The surface covered by the binder on 6-carboxy-5,6,7,8-tetrahydropterin synthase was a stretch of β-strands and neighbouring loops, rich in histidine, with an isoleucine and a phenylalanine forming a nonpolar patch. The binder was a 117-residue nanobody. All structures and outcomes here were computed, and none was confirmed by experiment.

Target sequence: MYELEKIFHFEAAHSLKHHDGKCQNIHGHSYVLHVVIRSKDLQTSGPKVNMIMDFQDVNNIVKPMIQKYLDHHFLNETLQSDSTTVEFVCKWIFDYLDPLIAGLYAITLYETASAKATYIRH

Starting nanobody: QLQLVESGGGLVQAGGSMRLSCAASGSVDGALMGWHRQAPGKQRELVAAIVGGSTEYDDSVKGRFTISRDNTKNTVYLQMNSLKVEDTAVYYCARHEFGRTGGKIYWGQGTQVTVSS

In silico complex, binder last:
């Protein structure tokens, strides 16, 4: 079993409108996104032989999603939720990428240096 | 040091309009900027925010207030239309920092807005 991982960064604002503390107010984070792909097989021929997936192809799928929905956006608006927790955003990203990336295994999203959520294919 | 200076407040009749300005000592391009207000005896609350090309408003001001910015002047504006007495407050400009440890908020000194009936 092979595993491929690509790391991305974005900044976004949100609020947790149902929260009973400071997160109820608008605030921003510098997020770190890990996209994890697994496969038993490598490509057997062509210009991408011995790859699961070219990192540039991963970039061409993930970066437009980041630009359109995440980076420098209000996540409550673009993700259509009053409660854009790191878990919710993480699963949203997984669900978006799942039909686009064969072998998508997991999404990890860091909201701070010490706090993350992971959504794993079951 | 980042400095934020509000101006444009004052006395206005209900139903009137007013524009607040927030001059920043640094670039506002791409920044998460906001206007907050604090009425007497109440907590400071977000009124409007802007990041990139996106804006967000408190429900009480949607359709009446507009946040905007001028990147060439490093200035953020709040256009307030159809003002109500309950809009009376001190209005603060804020910059919300992005960061891996959560955001700091830098505040201006505030400008008084008084809406008379």
């Amino acid at each position: 079993m092979y595993e491929l991982e690509k790391i991305f960064h974005f900044e976004a604002a949100h609020s947790l409108k149902h929260h009973d503390g400071k997160c109820q107010n608008i605030h921003g984070h510098s997020y770190v996104l890990h996209v994890v792909i697994r496969s038993k097989d490598l490509q057997t021929s062509g210009p991408k032989v011995n790859m699961i997936m070219d990192f540039q192809d991963v970039n061409n799928i993930v970066k437009p999603m980041i630009q359109k929905y995440l980076d420098h956006h209000f996540l409550n608006e673009t993700l259509q939720s009053d409660s854009t927790t790191v878990e919710f955003v993480c699963k949203w990203i997984f669900d978006y990428l799942d039909p686009l990336i064969a072998g998508l295994y997991a999404i990890t999203l860091y909201e701070t240096a010490s706090a993350k959520a992971t959504y794993i294919r079951h | 040091q980042l400095q934020l200076v509000e101006s444009g407040g004052g006395l206005v009749q209900a139903g009137g309009s007013m524009r607040l300005s927030c001059a920043a000592s640094g670039s506002v391009d791409g920044a998460l900027m906001g206007w907050h207000r604090q009425a007497p005896g109440k907590q400071r609350e977000l009124v409007a925010a802007i990041v990139g090309g996106s804006t967000e408003y408190d429900d009480s001001v949607k359709g009446r207030f507009t946040i905007s910015r001028d990147n060439t002047k490093n200035t953020v504006y709040l256009q307030m239309n159809s003002l109500k007495v309950e809009d009376t407050a001190v209005y603060y400009c804020a910059r919300h920092e992005f960061g891996r440890t959560g955001g700091k908020i830098y505040w201006g000194q505030g400008t008084q807005v008084t809406v008379s009936s």

Residues were numbered sequentially along each chain, without an antibody numbering scheme. In the starting model, the binder's Leu32 in CDR1, Leu46 in the framework, and Ala49 and Val51 in CDR2 gathered around the target's Ile26 and Phe74. Binder Ser54 and Glu56 also lay against Phe74, with Ser54 hydrogen bonded to target His73, while the backbone of binder Gly30 bonded to target His72. CDR3 met the strands, where Phe98 rested on the surface and Gly99 and Arg100 paired with the backbone of target Ser30 and Ala113, respectively.

In step 1, it seemed that V51P and G103R, placed together in the starting design, were unfavorable to predicted binding. Binder Val51 had rested against target His72, His73 and Phe74, whereas Gly103 in CDR3 had no lasting contact. The variant could not be placed reliably on the target. Proline removes a backbone NH and may have distorted CDR2, but the two mutations were not separated, and neither was kept.

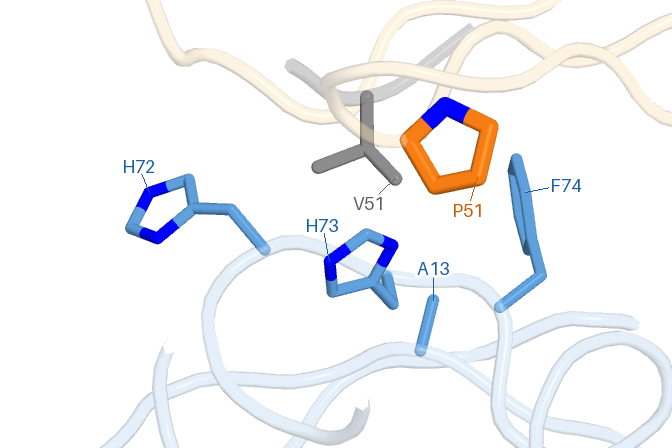
V51P laid onto the earlier pose, with the old side chain in gray, the new one in orange and target Ala13, His72, His73 and Phe74 in blue. Here and below, any dashes link polar atoms that lie close in one sampled model; a bond that most other predictions lack is treated as absent in the text.

The E56I and F98M variant of step 2, modelled in complex with the target, was seemingly a much stronger binder. In CDR2, Glu56 had formed a salt bridge with target Lys17 but sat near the like charge of target Glu77. Isoleucine gave up the bridge, kept the contacts with target Ile26 and Phe74, and settled against Glu77, plausibly relieving repulsion beside a nonpolar patch. In CDR3, the flexible Met98 touched target Glu11, Ala12 and Gly28 as phenylalanine had, though not His29. Binder Ser54 also gained a hydrogen bond to the backbone of target His72, and binder Arg100 reached target Ser30 and Val32. Neither mutation could be credited alone, and both entered the running best.

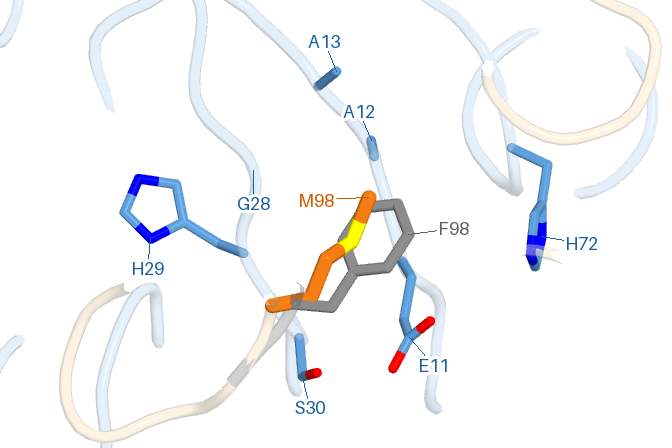
F98M with target Glu11, Ala12, Gly28, His29 and Ser30.

If the running best was edited by H96F, as in step 3, it was predicted to bind far less strongly. His96 in CDR3 had only grazed target Ile26, yet with phenylalanine there no dependable complex emerged. So light a contact did not explain the loss, and the mutation was dropped.

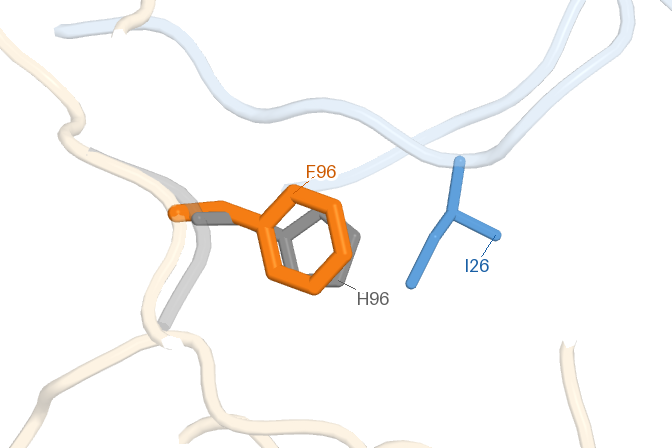
H96F beside target Ile26.

Step 4, H96F with G102E, could be thought of as a neutral change for predicted binding. This time binder Phe96 leaned on target Ile26, while Glu102 in CDR3, like the glycine before it, found no steady partner. Binder Met98 and Gly99 gained hydrogen bonds from their backbones to target Ser30, and binder Arg100 lost a contact with target Thr112. Comparison with step 3 suggested that G102E offset the cost of H96F, by no obvious direct route. The running best stayed as it was.

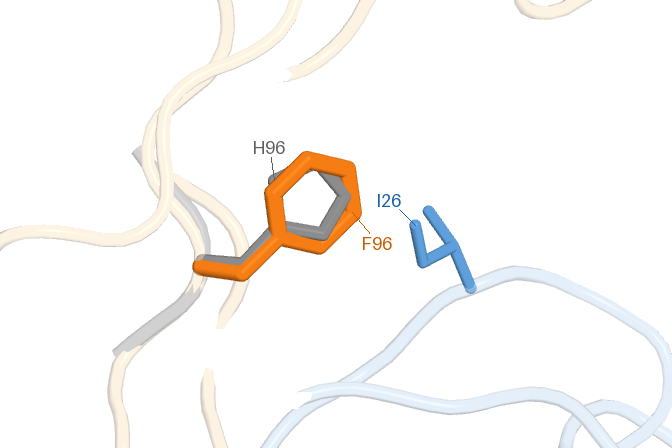
H96F, in the variant also carrying G102E, beside target Ile26.

With H96F and T101Q in step 5, the binder was expected to hold the target far less avidly. Thr101 in CDR3 had made no stable contact and His96 only a faint one with target Ile26, and the variant had no trustworthy placement. The result resembled that of H96F alone, so it said little about glutamine. Both were set aside.

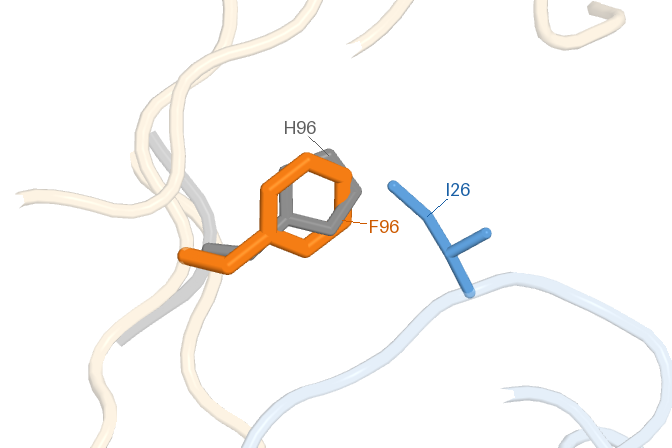
H96F, in the variant also carrying T101Q, beside target Ile26.

When G53E and G102E went into the binder in step 6, predicted affinity rose. Neither position 53 in CDR2 nor position 102 in CDR3 touched the target consistently, before or after, and binder Arg100 lost its contact with target Thr112, so the contacts did not explain the gain. Replacing glycines can restrict loop motion, and glutamates shift the overall charge, either of which might have mattered. Both mutations were carried forward.

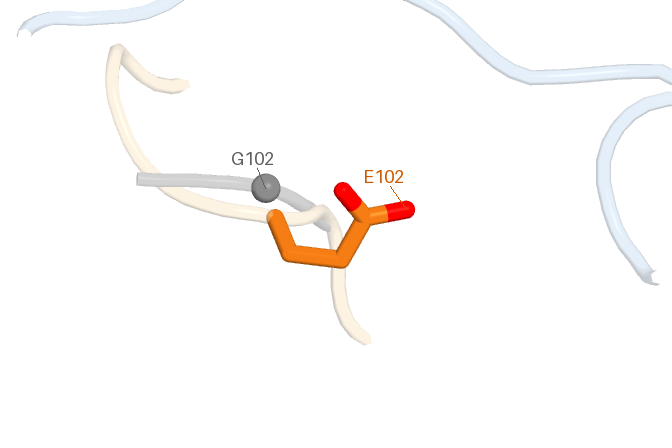
G102E, with no target residue close enough to be drawn.

In step 7, it seemed that V51Y, placed in the running best, was highly unfavorable to modelled binding. Tyrosine kept valine's contacts with target His72 and Phe74, but left His73 and extended to Ala12 and Ala13. Binder Ser54 and Arg100 lost their hydrogen bonds to the backbone of target His72 and Ala113, respectively. The site probably suited the compact shape of valine, with the large ring nudging the binder out of position. Valine stayed.

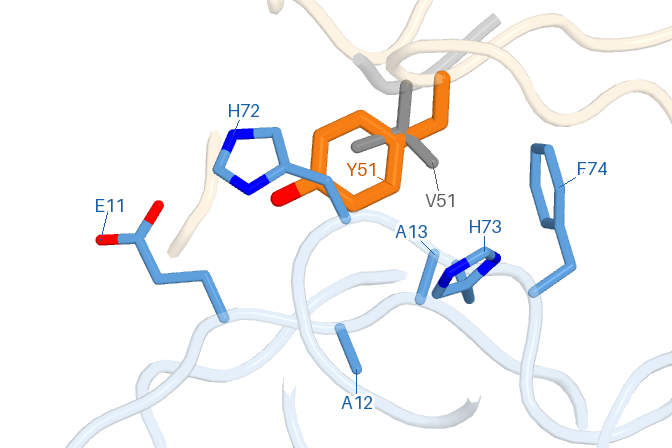
V51Y among target Glu11, Ala12, Ala13, His72, His73 and Phe74.

The S54Y variant of step 8 was, as modelled, seemingly a much weaker binder. Ser54 in CDR2 had hydrogen bonded to target His73 and the backbone of His72 while lying against Phe74. Tyrosine carries its hydroxyl much farther from the backbone and presumably could not reproduce that close arrangement, although no reliable complex was available to show it. Serine was retained.

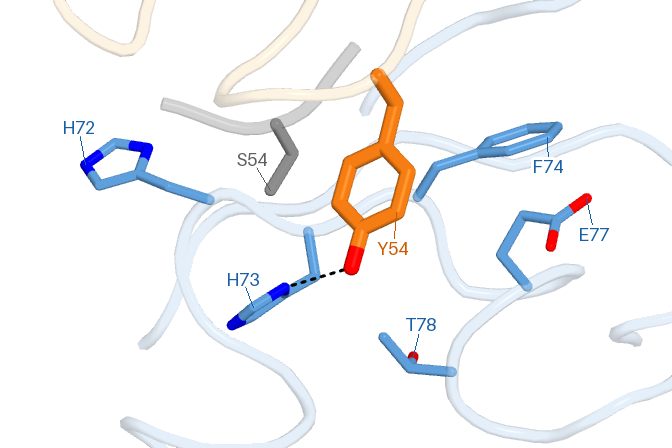
S54Y with target His72, His73, Phe74, Glu77 and Thr78.

If the binder was given E97H and M98N, as in step 9, it was computed to bind far less strongly. In the running best, Glu97 of CDR3 only brushed target Gly28, but Met98 lay across target Glu11, Gly28 and His29 and bonded through its backbone to Ser30. The variant found no convincing position. Short, polar asparagine may have covered that surface poorly, though the histidine could also have been responsible. Neither was kept.

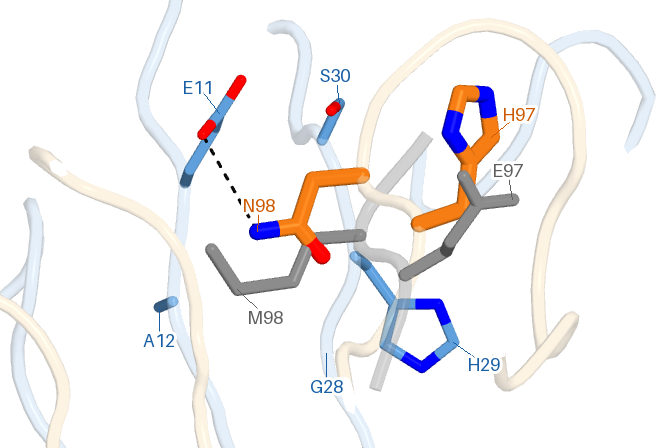
M98N and E97H with target Glu11, Ala12, Gly28, His29 and Ser30.

G30K, in step 10, amounted to an upgrade to predicted binding. Gly30 in CDR1 had offered target His72 a backbone hydrogen bond, and lysine instead packed against that residue. Its long methylene chain could plausibly cover part of the histidine while leaving the charged tip in water. G30K joined the running best.

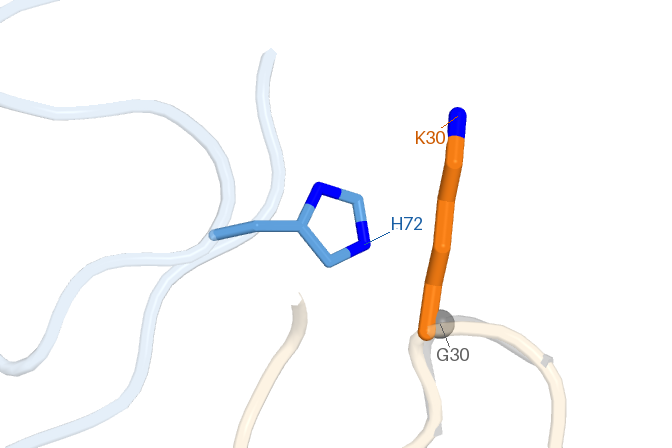
G30K beside target His72.

With T101Q in step 11, the binder was expected to engage the target about as before. Position 101 stayed without a steady contact. Nearby, binder Glu102 gained packing and a hydrogen bond with target His29, while Met98 and Gly99 lost their backbone bonds to target Ser30. CDR3 appeared to have traded one attachment for another, suggesting that the Ser30 bonds were replaceable. The mutation was not adopted.

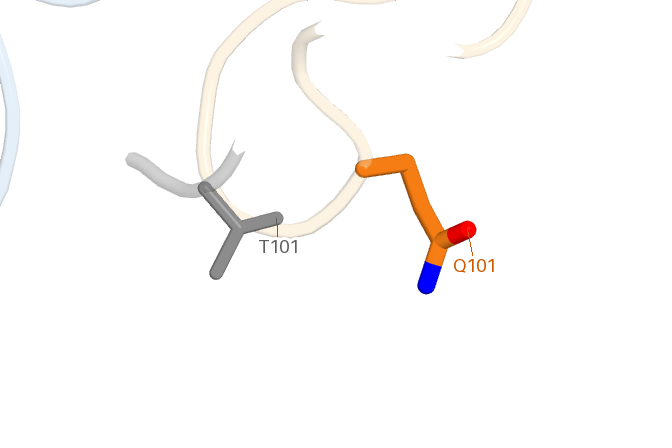
T101Q, with the old binder laid onto the new pose and no target residue near enough to be drawn.

When L32Y and V51F were put into the binder in step 12, predicted affinity fell sharply. Tyr32 kept leucine's contacts with target Ala13, His27 and Phe74 and added Ile26. Phe51 left target His73 and spread to Glu11, Ala12 and Ala13, much as tyrosine had. Meanwhile binder Lys30 came away from target His72, and Met98 lost its bonds to target Ser30. The rings may have crowded the centre of the interface at their neighbours' expense, and the pair was discarded.

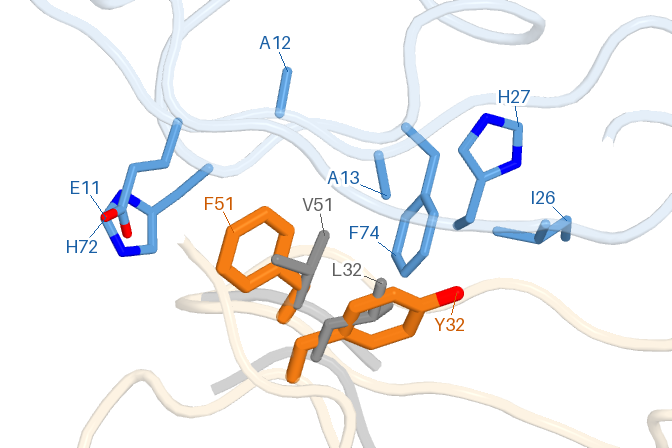
V51F and L32Y with target Glu11, Ala12, Ala13, Ile26, His27, His72 and Phe74.

In step 13, G52L and R100K together seemed strongly unfavorable to computed binding. Leu52 in CDR2 pressed on target His72, which glycine had hardly reached, and binder Ser54 lost its bond to that residue's backbone. Lys100 kept neither arginine's packing against target Ser30, Val32 and Ala113 nor its backbone bond to Ala113, and binder Met98 shifted from target His29 toward Ala12. Positive charge alone may have been insufficient at position 100, but the leucine could have shared the blame. Neither was carried forward.

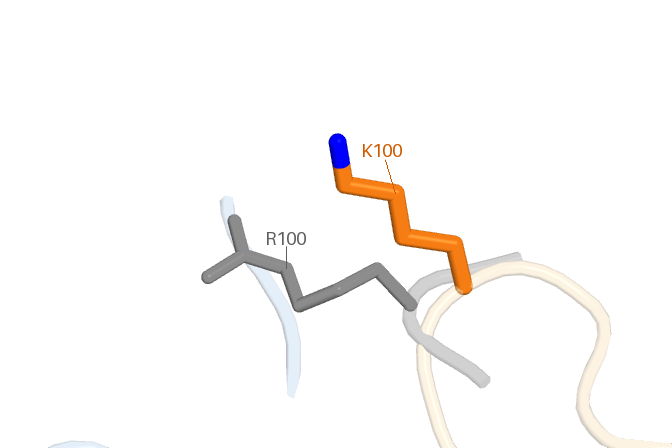
R100K, with the old binder laid onto the new pose and no target residue within drawing distance.

The L32W and E97S variant of step 14 appeared in the model to be a far weaker binder. Trp32 touched target Ala13, Ile26 and His27 but lost leucine's contact with Phe74, and Ser97 gave up a marginal contact with target Gly28. Binder Leu46, Ala49 and Val51 parted from target Ile26, Phe74 and His72, respectively, as though the indole had wedged the nonpolar cluster open. A new hydrogen bond from binder Ser54 to target Glu77 evidently did not compensate, and the running best stood.

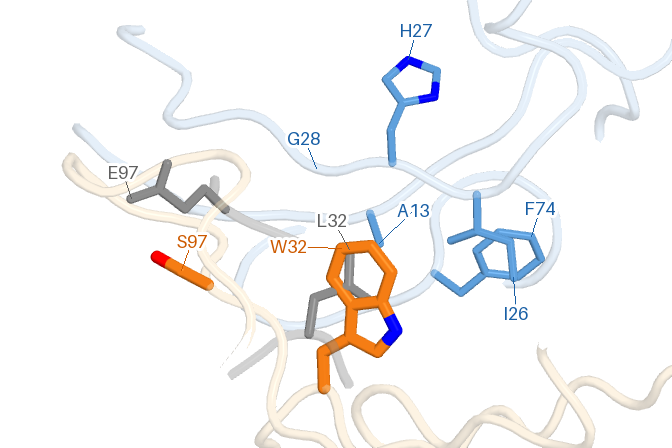
L32W and E97S with target Ala13, Ile26, His27, Gly28 and Phe74.

Edited by V51Y and S54K in step 15, the binder was predicted to bind much less strongly. Tyr51 again extended to target Ala12 and Ala13, this time retaining His73. Lys54 lay against target His73 and Phe74 without serine's hydrogen bonds, and binder Lys30 and Met98 lost contact with target His72 and His29, respectively. V51Y had already been costly alone, so the lysine's share was unclear. Both were dropped.

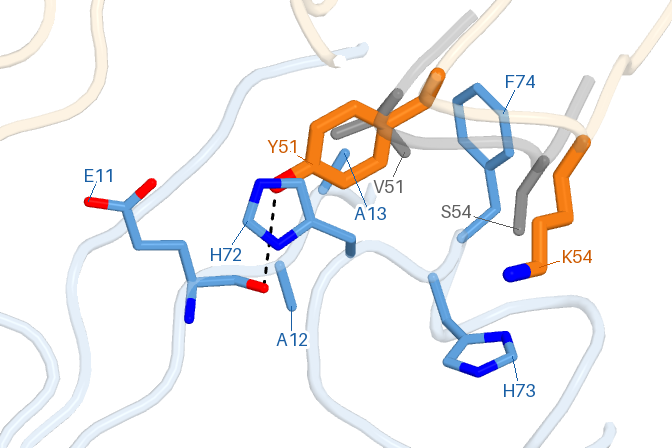
V51Y and S54K with target Ala12, Ala13, His72, His73 and Phe74.

I50L, in step 16, could be read as a large downgrade to predicted binding. Ile50 in CDR2 had scarcely touched target Phe74, and leucine made no steady contact. Yet binder Ser54 lost its hydrogen bonds to target His72 and His73, and binder Gly99 its bond to target Ser30. The β-branched isoleucine may have supported the shape of CDR2 from within, and it was left in place.

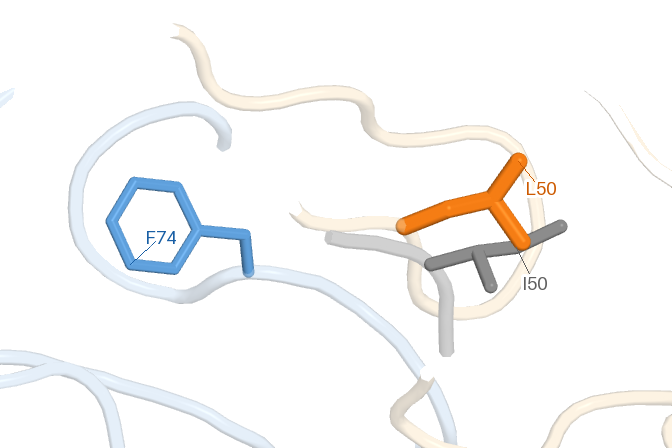
I50L near target Phe74.

With K30L and G52Y in step 17, the modelled binder held the target far less avidly. Leu30 still lay against target His72, as lysine had, and Tyr52 now packed there too, where glycine had only skimmed it. Binder Met98 moved from target His29 toward Ala12 and lost its bonds to Ser30. A similar shift had accompanied G52L, hinting that bulk at position 52 displaced the binder, though that position was never changed alone. Neither mutation was kept.

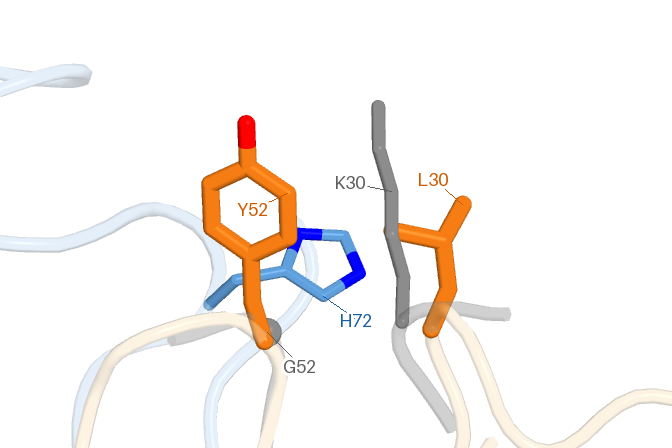
K30L and G52Y beside target His72.

The best design overall was the one reached in step 10, carrying G30K, G53E, E56I, F98M and G102E. Its interface was modelled with confidence, and it was predicted to bind far better than the start.

Final nanobody: QLQLVESGGGLVQAGGSMRLSCAASGSVDKALMGWHRQAPGKQRELVAAIVGESTIYDDSVKGRFTISRDNTKNTVYLQMNSLKVEDTAVYYCARHEMGRTEGKIYWGQGTQVTVSS

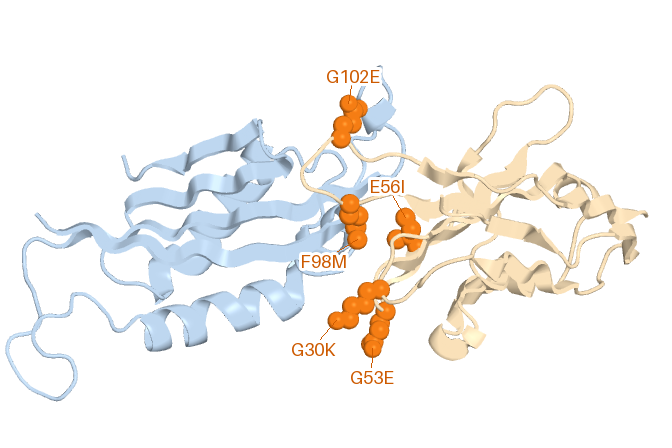
The whole final complex, with the target in pale blue, the binder in pale orange and the side chains that differ from the start as orange spheres.

Taken together, the predictions favored small to medium aliphatic side chains around the target's Ile26 and Phe74, supplied by binder Leu32, Leu46, Ala49, Val51 and Ile56, the last also avoiding a negative charge beside target Glu77. At target His72 and His73, they favored a small hydrogen-bonding serine at binder position 54 and lysine over glycine at position 30. Along the target's strands, the preferred CDR3 combined a flexible, nonpolar Met98 with Gly99 and a long Arg100, pairing its backbone with target Ser30 and Ala113. Glutamates at binder positions 53 and 102 helped as a pair, without steady contacts of their own.

The predictions went against tyrosine at binder positions 51 and 54, leucine at 50, and phenylalanine at 96 unless Glu102 accompanied it. On the less certain evidence of paired mutations, they also disfavored aromatic rings at 32, proline or phenylalanine at 51, bulk at 52, asparagine at 98 and lysine at 100. Larger side chains in the centre often touched more of the target locally while contacts elsewhere were lost, so the models favored a compact centre that let all three CDRs sit on the target together.